The target is a sigma-70 factor from Bacteroidota, a protein that directs RNA polymerase to promoters. Its site is mostly helical, with hydrophobic side chains lying among charged ones.

Target sequence: MPESAEFIALLSQHRNIIHKVCNLYMDNSEQREDLFQEITLQAWKSYPHFKGDARFSTWLYRVALNTAITYFKKEQRRSAVVLATNFPETSDTPDPVQEQLMAMYKAIATLSKIDKALVMLYLEDYSYQEIGDMLGITANNVAVKMNRVKSRLKEESKKHYEPAQ

Starting minibinder, 77 residues: SLAEVLVNWIRDAIDYVREKAKTRETAMLAIFNGMLMLEDYRDNYADTEERKEIYDELYDELMELKKKYKKKDDDDD

A model of the two together, with the target as the first chain:
Amino acid sequence: MPESAEFIALLSQHRNIIHKVCNLYMDNSEQREDLFQEITLQAWKSYPHFKGDARFSTWLYRVALNTAITYFKKEQRRSAVVLATNFPETSDTPDPVQEQLMAMYKAIATLSKIDKALVMLYLEDYSYQEIGDMLGITANNVAVKMNRVKSRLKEESKKHYEPAQ
Amino acid sequence: SLAEVLVNWIRDAIDYVREKAKTRETAMLAIFNGMLMLEDYRDNYADTEERKEIYDELYDELMELKKKYKKKDDDDD
């Protein structure tokens, strides 16, 4: 019982990590809830082997991301085009920066599952070493992947602002 | 010029973060996009001392905004 109470307390403190991973990969609330429950189950099953050699947050990211990526291997989806219509436009006048952010979001949506996680963790201001620990790759591999992803996103960003006279 | 257009877009991203962004996630994405545009400016347009000074100014502004939106201490265990 102390181990389960300890886990529940830690999980409750760090639930936002699981939500971020679910939001990264799932578009509807039912799918997000299903993935949340699966991550929680995998984290519970793996917790007896957590030895505290990493922060709980780093460990939980690793479990959540591995679970989510494996979850997708069993489910095939090809629906990148659908996301273009989901961004609500409530302003009377289009905001050019908001249009750029929409384009950036769409570009991130086209990345591989690992590259999406890379961008999310980078935006959360984790170091390359921390990202590597979470994704199970070296910090050097993170740096190589990040350079490639930044180049791709930069190219997509250029399509939407075109500095012309 | 093309360089001035790109500078204006970077400044618009900065103003968006300061004035319009409602969530940390939106702010960080706008900062990230601004940093990507600034890298493009550095690599392709900042060929005079005047333009290099503009780069330094924009970099400092973006980094100040990034610091404002860093994770809080309670993100650790």

All structures and outcomes here are computed predictions, and none comes from an assay. Each variant is compared with the working design, the best so far.

## Variant 1: R24F/L36W/D43M

In binder helix 2, R24 pairs with target E124, L36 rests on target K150, L153 and K154, and D43 grazes K154. When you put these substitutions into the binder, predicted affinity falls. W36 adds target Y122, but F24 loses the salt bridge, M43 makes no steady contact and the binder shifts. Tryptophan may be too bulky here.

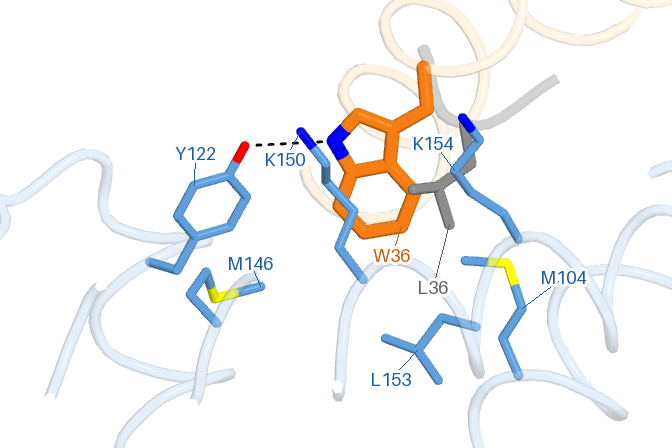
L36W near target Y122, K150, L153 and K154, with the old side chain gray, the new orange and target residues blue. Throughout, dashed lines are the polar contacts of just the one model drawn; the discussion ignores those that don't recur across predictions.

## Variant 2: M28L

Binder M28, in helix 2, only brushes target L123. When M28L is introduced, modelled binding improves. Leucine touches L123 just as lightly, so its own contacts do not explain the gain, although binder N33 now packs against target Q100. M28L is carried forward.

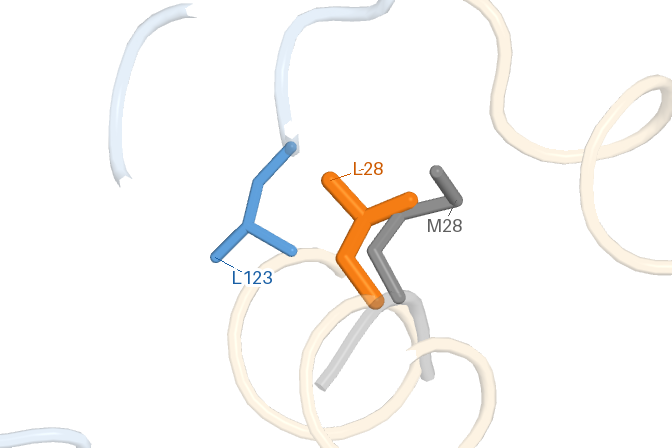
M28L beside target L123.

## Variant 3: D12A/N33T/M37S

Binder D12 (helix 1) grazes target V97. In helix 2, N33 hydrogen-bonds to target Q100 and S157, and M37 lies against target Y161. This variant is predicted to leave the binder less able to bind. All three replacements make only glancing contact; threonine and serine are probably too short to maintain the earlier interactions.

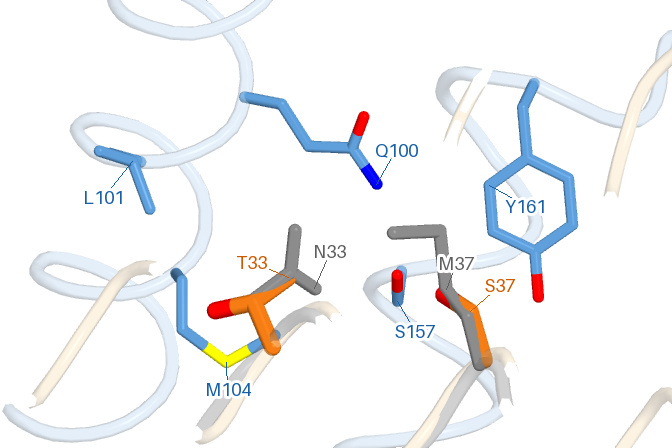
N33T/M37S with target Q100, S157 and Y161.

## Variant 4: Y16L/N33P/K66F

Binder Y16 (helix 1) covers target D95, V97, Q98 and L101, N33 supplies its hydrogen bonds, and K66 (helix 3) pairs with target D125. In predicted binding, this variant is impaired. The binder shifts: L16 retains target V97 and L101, P33 meets target I108, and F66 meets target L123. Lost polar bonds may contribute, as may proline's tendency to distort helices.

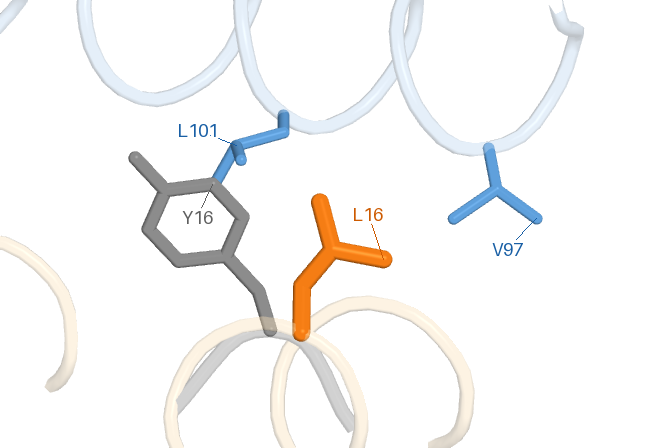
Y16L near target V97 and L101, with the old binder overlaid on the new pose.

## Variant 5: E25D/L28K/Y69E

In binder helix 2, E25 and L28 lightly touch target F87 and L123, respectively; Y69, in helix 3, has no steady partner. With these substitutions, predicted affinity rises. D25 forms a salt bridge with target K20, and K28 with target E124, while E69 stays uninvolved. Each bridging residue also sits near a like charge, and binder R24 loses its E124 bridge. The complementary pair plausibly drives the gain, though no substitution is isolated here. All three join the working design.

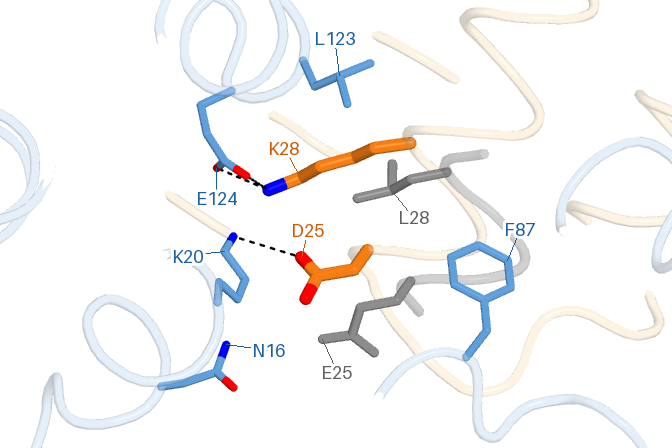
E25D/L28K with target K20, F87, L123 and E124.

## Variant 6: K22R

Binder K22, in a loop, packs against target E89 and shares a backbone hydrogen bond with it. When K22R enters the working design, computed binding weakens. Arginine preserves the charge but finds no steady contact, suggesting that fit matters more than charge here.

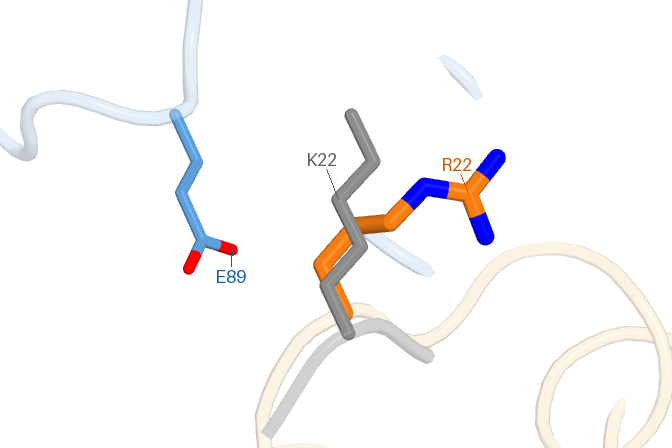
K22R beside target E89.

## Variant 7: W9L/L29T/F32S

Binder W9 (helix 1) spans target P96, V97, Q100, H160 and Y161. In helix 2, L29 contacts target L101, M104 and Y105, and F32 contacts target Y122, L123, K150 and L153. This variant is expected to leave the binder far less able to bind. It cannot be placed reliably on the target, probably because shrinking three hydrophobic side chains removes too much packing.

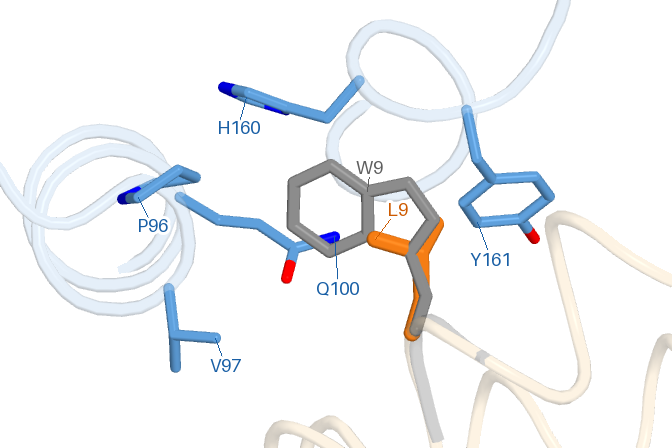
W9L overlaid on the earlier pose, with target P96, V97, Q100, H160 and Y161.

## Variant 8: K22Y

Binder K22, the loop partner of target E89, now becomes tyrosine. Binding-wise, the variant is predicted to be essentially unchanged. Y22 lies along target N86, F87 and P88, while binder T23 and T26 gain hydrogen bonds to N86. These contacts may offset leaving E89. The working design keeps lysine.

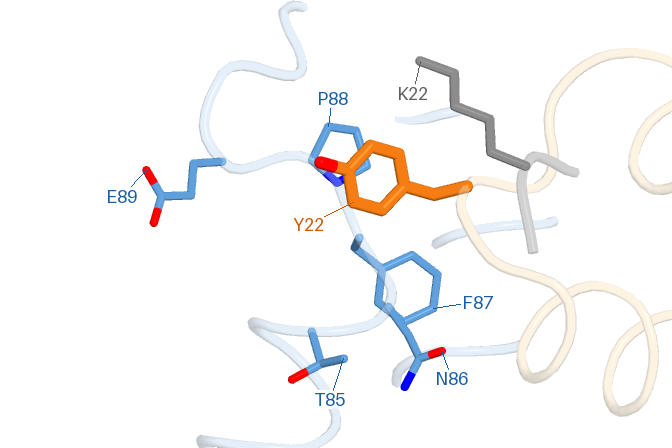
K22Y alongside target N86, F87, P88 and E89.

## Variant 9: L2E

Binder L2, early in helix 1, touches target E162. When you put L2E into the binder, predicted affinity holds. Glutamate has no steady partner, so this peripheral contact appears dispensable. The substitution is not adopted.

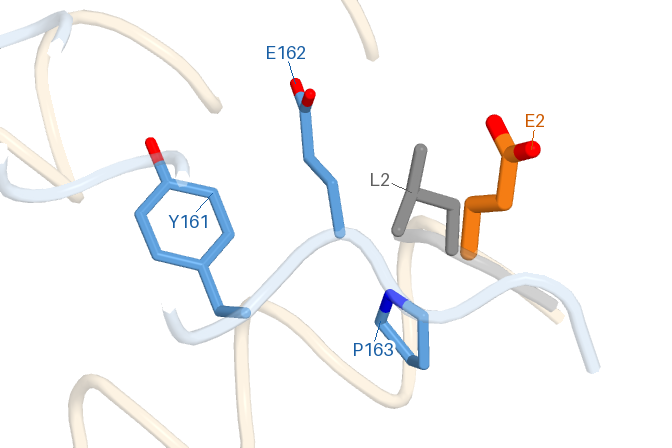
L2E near target Y161, E162 and P163.

## Variant 10: D25L

Binder D25 makes the salt bridge to target K20. When D25L is introduced, modelled binding is weakened. Leucine merely grazes target L123, and the binder's acidic tail loses its bonds to target R55 and Q13. This single substitution supports a role for negative charge opposite target K20.

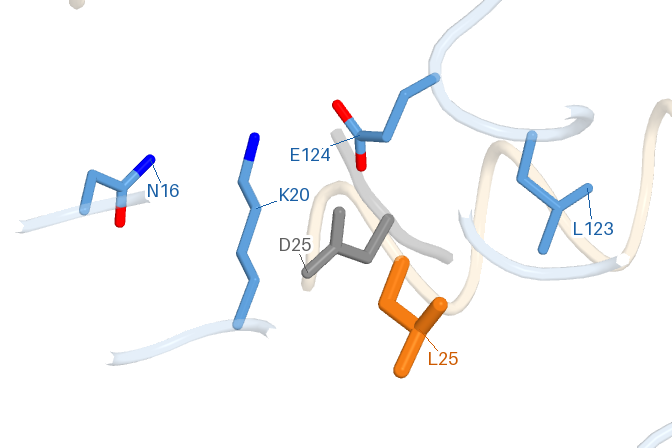
D25L with target K20, L123 and E124.

## Variant 11: I14R/T26I/K28M

Binder I14 (helix 1) has no steady target contact, T26 (helix 2) touches target F87 and E89, and K28 pairs with target E124. The variant is predicted to leave the binder much less able to bind. I26 keeps only F87, M28 rests on target L123, and the salt bridges from binder positions 25 and 28 both disappear, a likely cost. R14 stays off the target but might disturb the binder's fold.

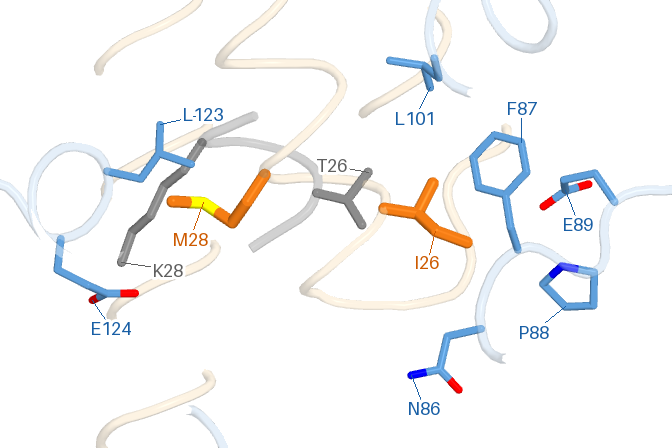
T26I/K28M near target F87, E89, L123 and E124.

## Variant 12: W9I/M37L/K66Y

Binder W9 stretches from target P96 to Y161, M37 also touches Y161, and K66 pairs with target D125. In modelled binding, this variant is severely impaired. I9 keeps only Y161, L37 preserves its contact, and Y66 trades the salt bridge for a hydrogen bond. Losing tryptophan's broad ring seems the likeliest cause, though the effects cannot be separated.

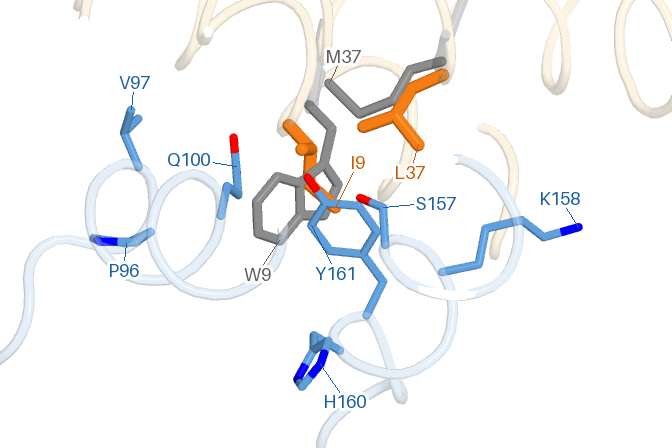
W9I/M37L with target P96, V97, Q100, H160 and Y161.

## Variant 13: L36Y

Binder L36 sits against target K150, L153 and K154. With L36Y in the binder, predicted affinity falls sharply. No dependable bound arrangement emerges, so the new contacts are unknown. Together with variant 1, this suggests that the space suits leucine better than an aromatic ring.

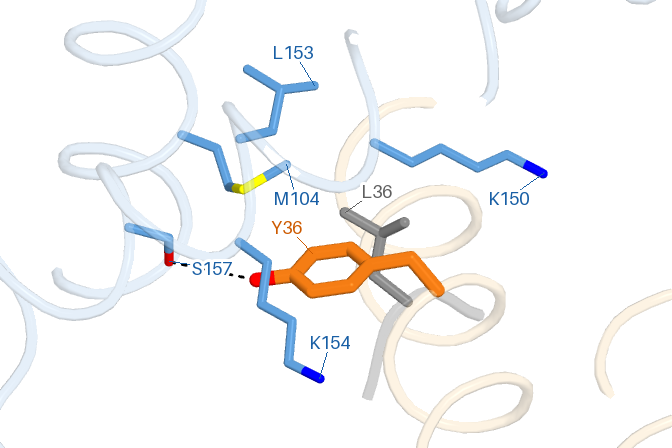
L36Y overlaid on the earlier pose, with target K150, L153 and K154.

## Variant 14: Y16R/N33D/M37H

Besides packing, binder Y16 hydrogen-bonds to target Q98, and N33 to target Q100 and S157; M37 contacts target Y161. When these substitutions are introduced, computed binding is greatly weakened. R16 bonds to Q100 instead and H37 retains Y161, but D33 touches only target M104. A charge against that nonpolar surface, without asparagine's hydrogen-bond donor, may be part of the penalty.

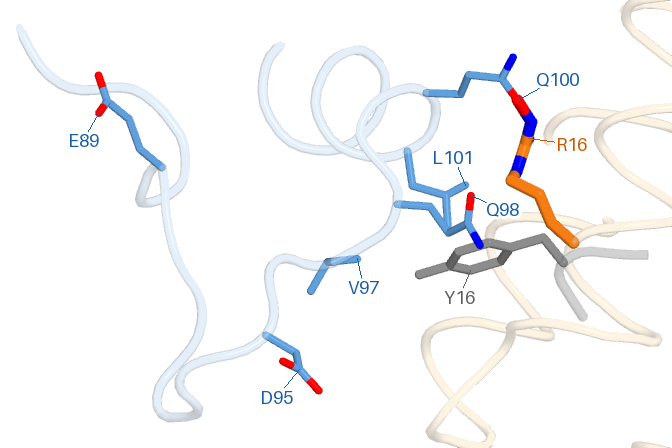
Y16R near target D95, Q98, Q100 and L101.

## Variant 15: L2I/Y16L/K66E

Binder L2 touches target E162, Y16 covers the patch around target Q98, and K66 pairs with target D125. This variant is expected to leave the binder far less able to bind. I2 loses contact, L16 reaches only target V97 and L101, and E66 faces D125 with a like charge. Reduced packing and repulsion probably combine.

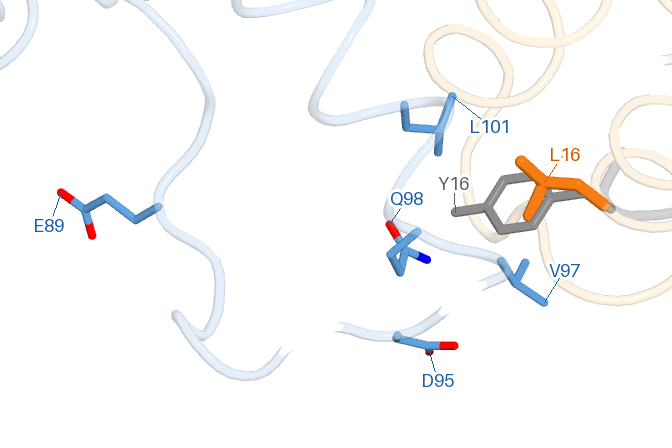
Y16L with target D95, V97, Q98 and L101.

## Variant 16: F32L

Binder F32 nestles among target Y122, L123, K150 and L153. Binding-wise, F32L is predicted to be impaired. Leucine keeps L123 and gains target M104 but loses the others, suggesting that hydrophobicity alone cannot replace the ring's reach.

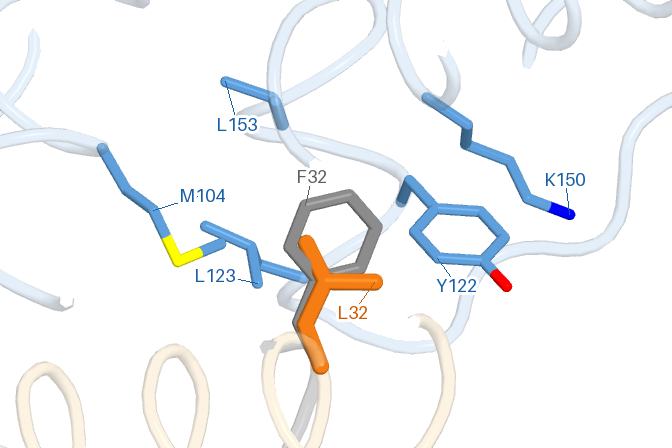
F32L among target M104, Y122, L123, K150 and L153.

## What the target wants from a binder

The best design overall is variant 5, which carries E25D/M28K/Y69E relative to the start and is predicted to bind far better than it.

Final sequence: SLAEVLVNWIRDAIDYVREKAKTRDTAKLAIFNGMLMLEDYRDNYADTEERKEIYDELYDELMELKKKEKKKDDDDD

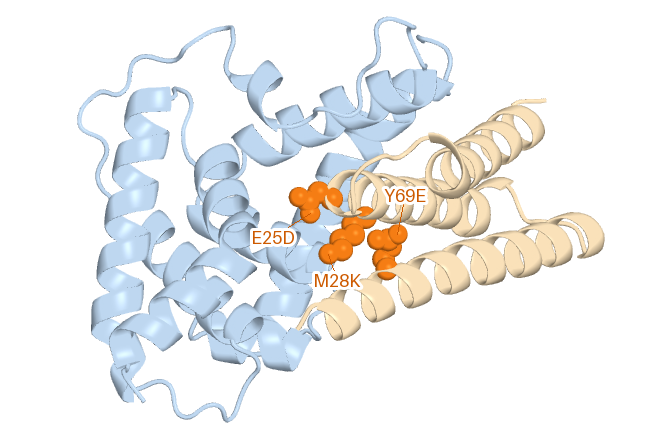
The final complex, with the target pale blue, the binder pale orange and side chains that differ from the start as orange spheres.

The predictions favor broad aromatic side chains at binder positions 9, 16 and 32, and leucine at 36. The evidence is most direct for 32 and 36, which are each substituted alone. Binder L29 and M37 add nonpolar packing, while N33 offers a neutral amide to target Q100 and S157.

Around this core, they favor complementary charges: binder D25 opposite target K20, binder K28 opposite target E124, and binder K66 opposite target D125. Binder position 2 tolerates glutamate, and 22 accepts lysine or tyrosine better than arginine. The predictions argue against shrinking the aromatic residues, placing a ring at 36, giving up the hydrogen bonds at 33, or breaking these charge pairs.